Mutating a nanobody against interleukin-1

The target was interleukin-1 from Laurasiatheria, possibly a single domain of it: SYLTVTVTIMPCKYPESLEKGKGVPIYLGIKQPEMCLYCEDIGGKPTLQLKNQKILDLYNHAEPVKPFLFYHETTGRTSTFESVAFPGWFIASSETNQPIFLTSELGNVYNTAFQLDFKV

The starting nanobody, numbered sequentially along its chain, was: EVQLLESGGGEVQPGGSLRLSCAASGFTSSLSYMSWYRQAPGKQREWVSIIFPYDFTDYAESVKGRFTISRDNAKNTLYLQMSSLRAEDTAVYYCARSRYGGGPGNEGYYDYWGQGTLVTVKP

All structures and binding effects described here were predicted by computation, and none was measured experimentally.

The first step was N106S in the binder's CDR3, where asparagine grazed target Y14 and E16. Predicted binding was essentially unchanged, so N106 stayed. Serine rested against target P15 in a shifted pose, with contacts gained and lost elsewhere that may have cancelled out.

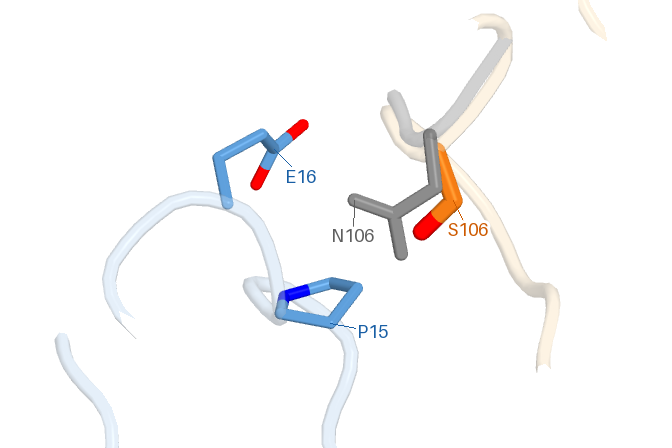
N106S near target P15 and E16, with the old binder laid onto the new pose, the old side chain gray, the new one orange and target residues blue. These views use one predicted model apiece and draw its polar contacts as dashes; only those that persist from model to model count as bonds in the text.

Y109N replaced a CDR3 tyrosine that lay against target P15, E16 and K20 and hydrogen-bonded to the P15 backbone. The modelled interface held level, and the mutation was set aside. Asparagine hydrogen-bonded to target E16, perhaps offsetting the lost packing, while binder Y33 lost its bond to the target C12 backbone.

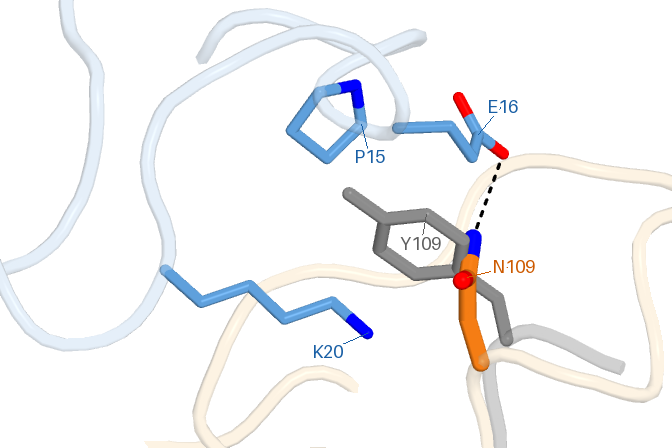
Y109N beside target P15, E16 and K20.

D58E lengthened an acidic CDR2 side chain that only just reached target K13. The variant was predicted to bind far more tightly and became the working design. Glutamate formed a salt bridge with target K13 and a hydrogen bond with Y59, probably because its extra methylene brought the carboxylate within range. Binder Y33 also gained contact with target P15, while binder Y109 let go of P15 and K20.

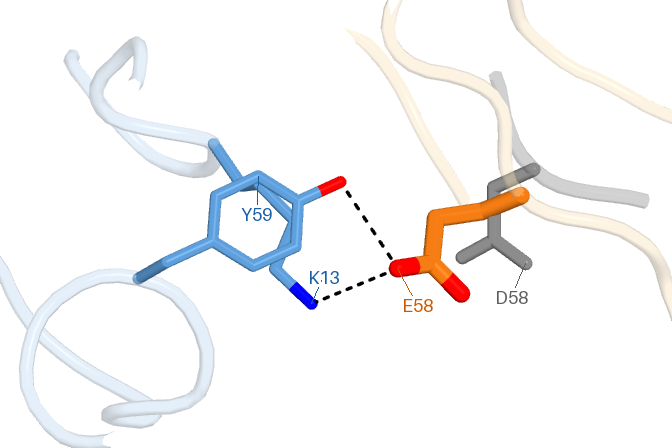
D58E with target K13 and Y59.

L31K/G102V changed a CDR1 leucine that brushed target V24 and a CDR3 glycine that brushed target E16. Predicted affinity hardly moved, and neither mutation was kept. Lysine remained peripheral, and valine settled against E16, apparently to little benefit.

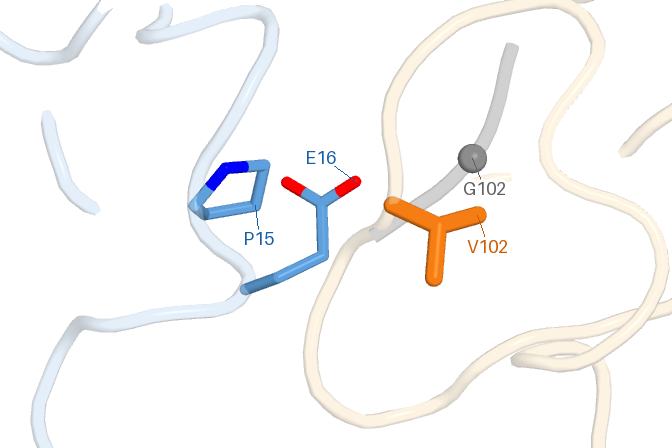
G102V near target P15 and E16.

N106R replaced an asparagine that now hydrogen-bonded to target E16. The result was an equivalent predicted binder, so the working design stood. Arginine lay against target Y14 and formed a salt bridge with E16. The cost of desolvating and ordering a long charged side chain may have consumed the gain.

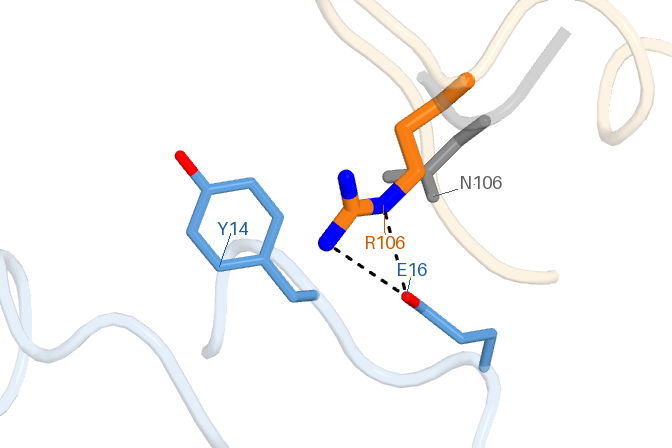
N106R with target Y14 and E16.

Y54M/F56V exchanged two CDR2 aromatics. Y54 had contacted target I9, I26, H72 and F118, with a hydrogen bond to H72, and F56 had covered target M10, P11 and Y59. The modelled interface deteriorated sharply, and the pair was discarded. Methionine retained only I9 and F118, valine kept the partners of F56, and the pose shifted. The rings probably filled this largely hydrophobic surface better, though the damage could not be assigned to either mutation alone.

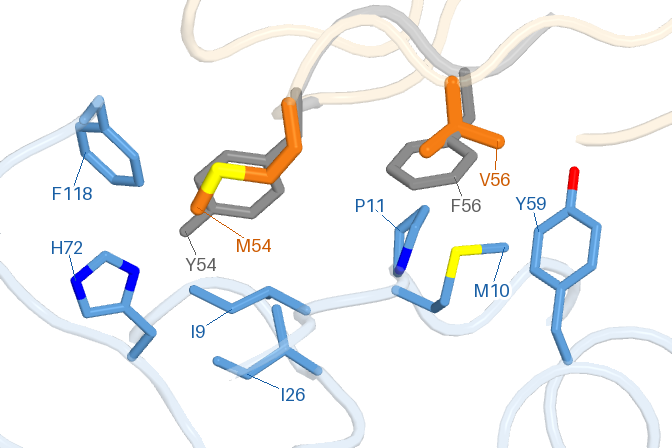
Y54M/F56V among target I9, M10, P11, I26, Y59, H72 and F118.

F52L replaced a CDR2 ring that rested on target P11 and K13. It was predicted to stabilize the complex and joined E58 in the working design. Leucine kept both partners, and binder Y54 gained contact with P11, suggesting that the smaller side chain let the loop seat more closely.

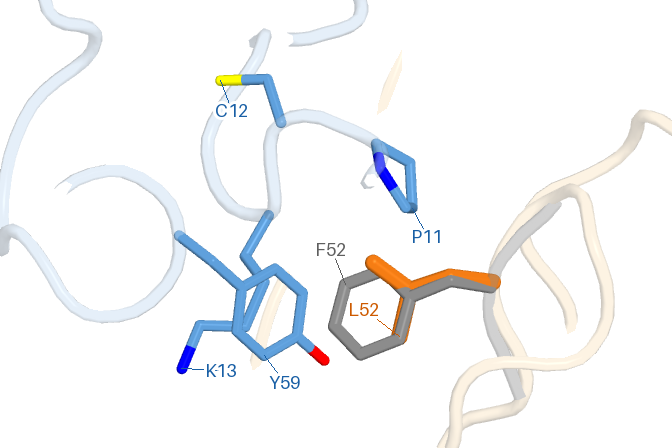
F52L beside target P11, C12, K13 and Y59.

Y109F removed the hydroxyl from a CDR3 tyrosine lying against target E16. Computed binding stayed much the same, and tyrosine was retained. Phenylalanine made the same contact, so the hydroxyl appeared dispensable.

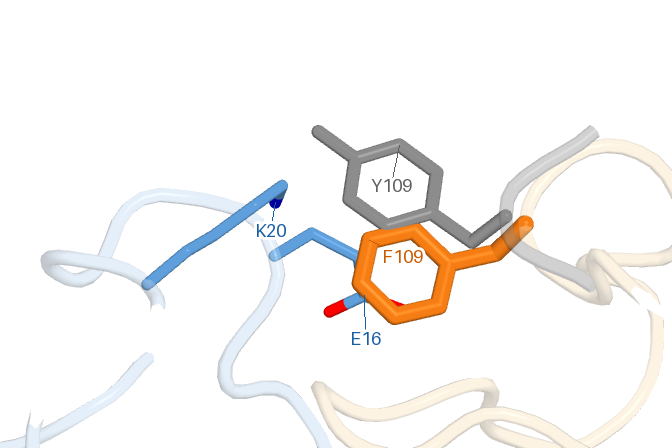
Y109F near target E16 and K20.

L52F/N106S changed the leucine on target P11 and K13 and the asparagine bonded to target E16. This was a poorer predicted binder and was dropped. Both new residues kept those contacts, but binder Y54 lost target P11. That mirrored the F52L step and pointed to the restored phenylalanine as the likely cause.

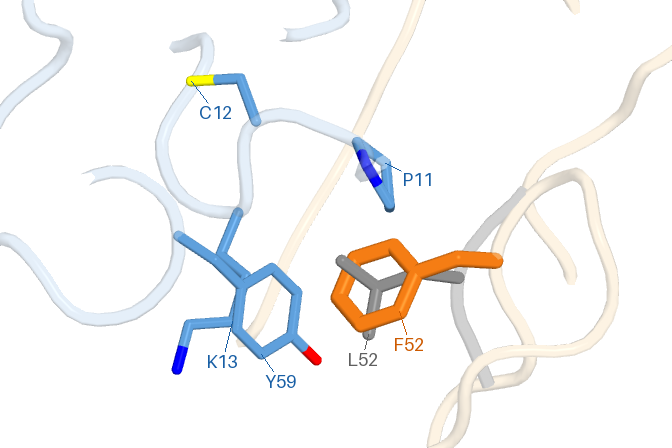
L52F beside target P11, C12, K13 and Y59.

Y54L replaced the tyrosine that touched target I9, P11, I26, H72 and F118 and hydrogen-bonded to H72. The variant was predicted to bind about as tightly, and Y54 stayed. Leucine contacted target I9, M10 and F118 without the hydrogen bond, suggesting that hydrophobic bulk mattered more here than that bond or an aromatic ring.

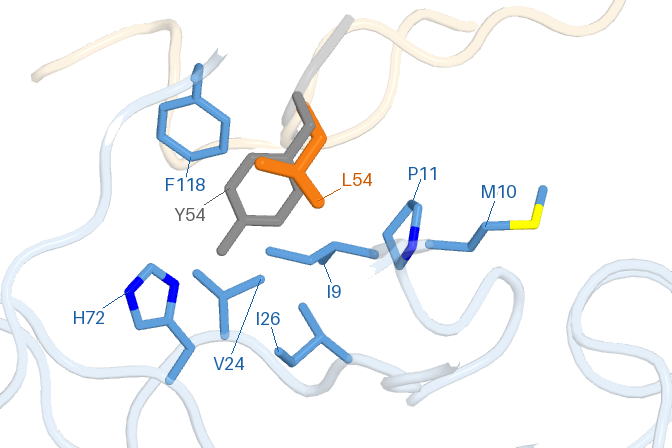
Y54L among target I9, M10, P11, V24, I26, H72 and F118.

G102K put a positive charge on a CDR3 position that skimmed target E16. The modelled interface neither improved nor deteriorated, so glycine remained. Lysine also made only glancing contact with E16; placing opposite charges near each other was apparently not enough.

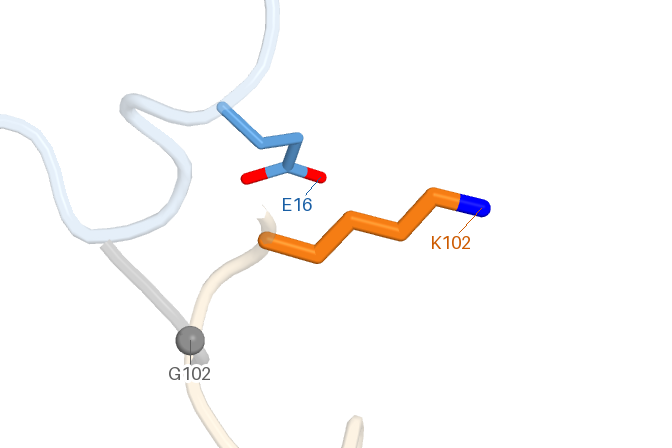
G102K near target E16, with the old binder laid onto the new pose.

Y33V/Y100K replaced two tyrosines. In CDR1, Y33 had hydrogen-bonded to the target C12 backbone and leaned on P15, while in CDR3, Y100 had lain across target K20 and G21. The pair was predicted to destabilize the complex and was rejected. Neither new residue held a steady target contact, and binder Y54 lost target P11. Valine lacked tyrosine's reach and hydroxyl, and lysine may have been repelled by K20, but their effects were not separated.

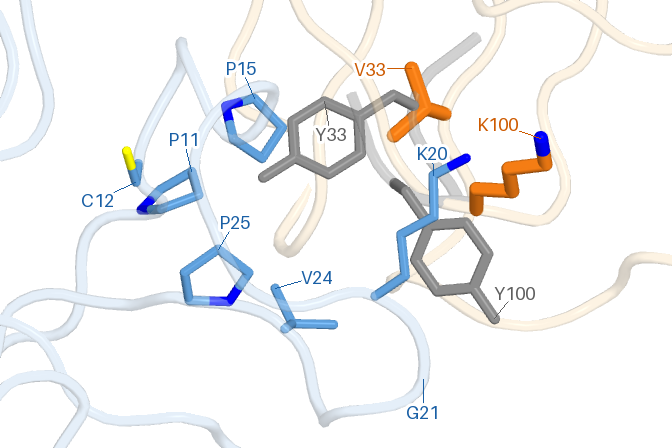
Y33V/Y100K with target residues including C12, P15, K20 and G21.

S32D altered a CDR1 serine that had no lasting contact with the target. Predicted binding was unaffected, and serine was kept. Aspartate found no partner either, which probably explained the indifference.

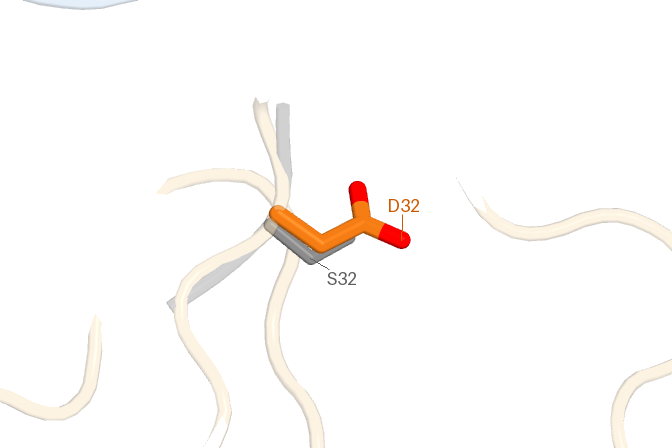
S32D, with no target residue close enough to draw.

Y100R changed only the tyrosine lying over target K20 and G21. It gave a comparable predicted binder and was not adopted. Arginine kept contact with K20 and hydrogen-bonded to the target backbone at P15 and L18. A positive charge was thus tolerable here, perhaps when new bonds compensated for it.

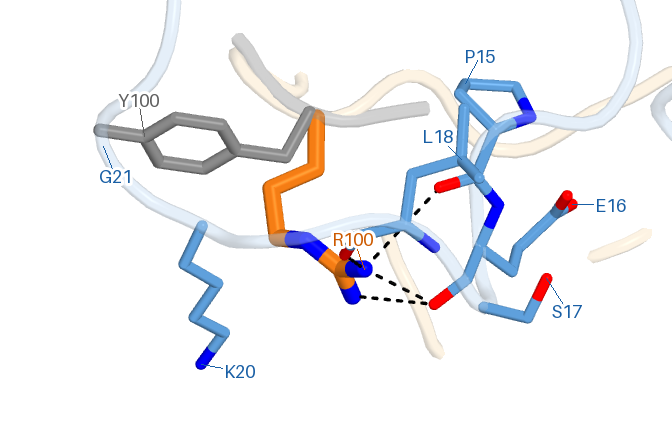
Y100R with target residues including P15, L18, K20 and G21.

N106S was then made alone on the working design, whose asparagine hydrogen-bonded to target E16. Modelled affinity held steady, and N106 remained. Serine preserved the bond, which supported the inference that L52F had caused the loss in L52F/N106S.

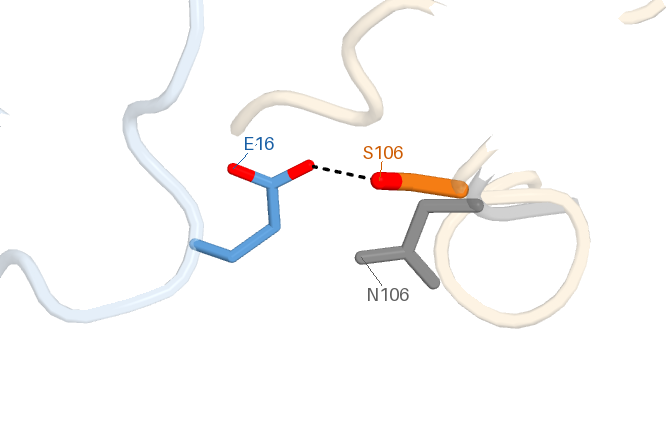
N106S beside target E16.

Y100D/P104V changed two CDR3 residues, the tyrosine on target K20 and G21 and a proline on target Y14. The modelled interface improved, and both mutations entered the working design. Aspartate lay against K20, and valine met target K13. Charge attraction to K20 may have helped, although no salt bridge appeared, or removing proline may have relaxed the loop. Neither mutation could be credited alone.

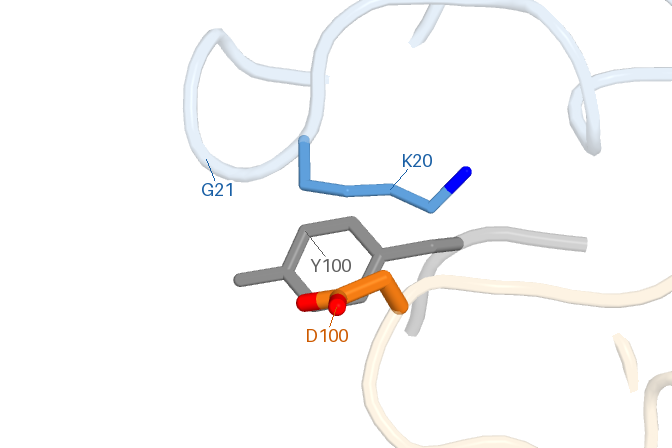
Y100D beside target K20 and G21.

Y54T replaced the tyrosine spanning target I9, P11, I26, H72 and F118. The variant was predicted to bind far more weakly and was discarded. It could not be placed reliably on the target, so its contacts were unknown. Since leucine had been tolerated, threonine was probably too small and polar for this patch.

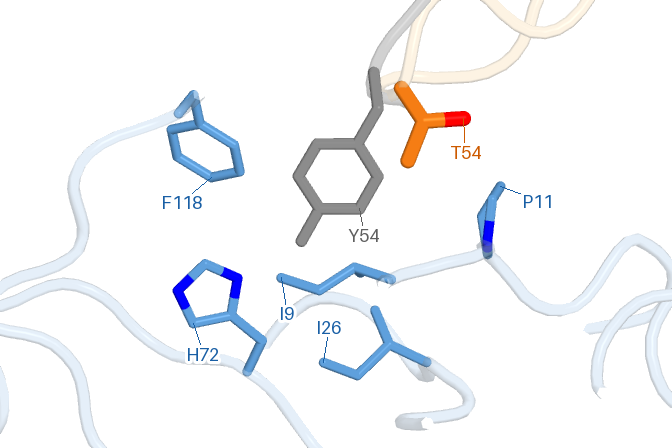
Y54T laid onto the earlier design's pose, with target I9, P11, I26, H72 and F118.

Y109G removed the CDR3 side chain resting against target E16. Predicted binding changed little, and the mutation was not kept. Glycine made no stable target contact and the backbone of binder G103 lost its bond to E16, but binder D100 gained one to the target G21 backbone, possibly in compensation.

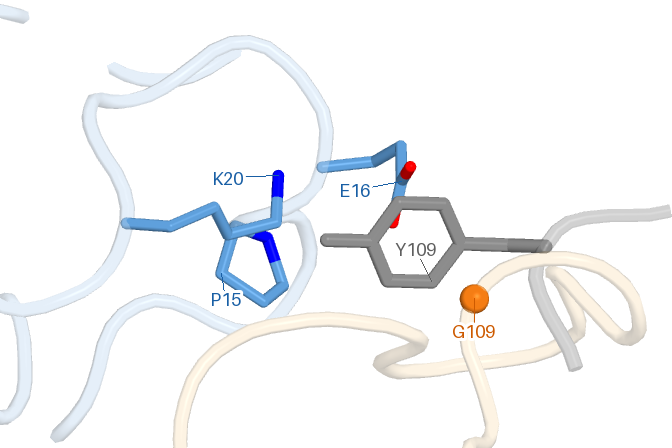
Y109G near target P15, E16 and K20.

The best design overall carried F52L/D58E/Y100D/P104V, had a confidently modelled interface and was predicted to bind far more tightly than the starting nanobody: EVQLLESGGGEVQPGGSLRLSCAASGFTSSLSYMSWYRQAPGKQREWVSIILPYDFTEYAESVKGRFTISRDNAKNTLYLQMSSLRAEDTAVYYCARSRDGGGVGNEGYYDYWGQGTLVTVKP

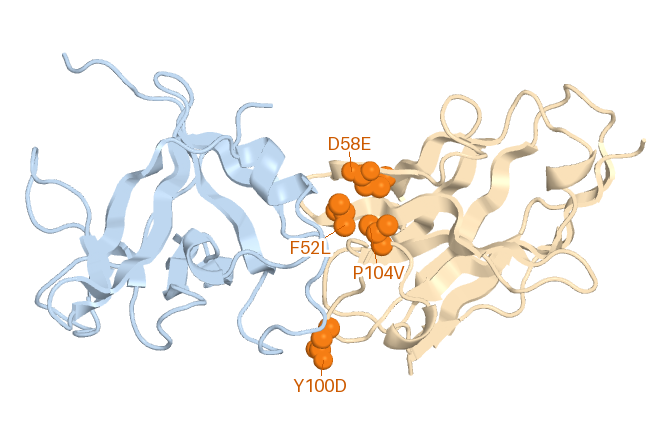
The whole final complex, with the target pale blue, the binder pale orange and the side chains that differ from the start as orange spheres.

The predictions favored an interface carried by the binder's CDR2. Position 58 did best with glutamate, long enough to reach target K13 and Y59. Position 54 needed a sizeable hydrophobic side chain, tyrosine or leucine, against target I9 and F118, and position 52 preferred leucine to phenylalanine beside target P11 and K13. Binder F56 on target M10, P11 and Y59, and binder Y33 on target C12 and P15, looked worth preserving, though each was changed only alongside another residue.

In CDR3, the predictions favored D100 and V104 together, facing target K20 and K13. Binder positions 102, 106 and 109, around target E16, accepted varied side chains without predicted gain. The changes to avoid were a small polar residue at 54, a return to aspartate at 58 or phenylalanine at 52, and the combinations Y54M/F56V and Y33V/Y100K.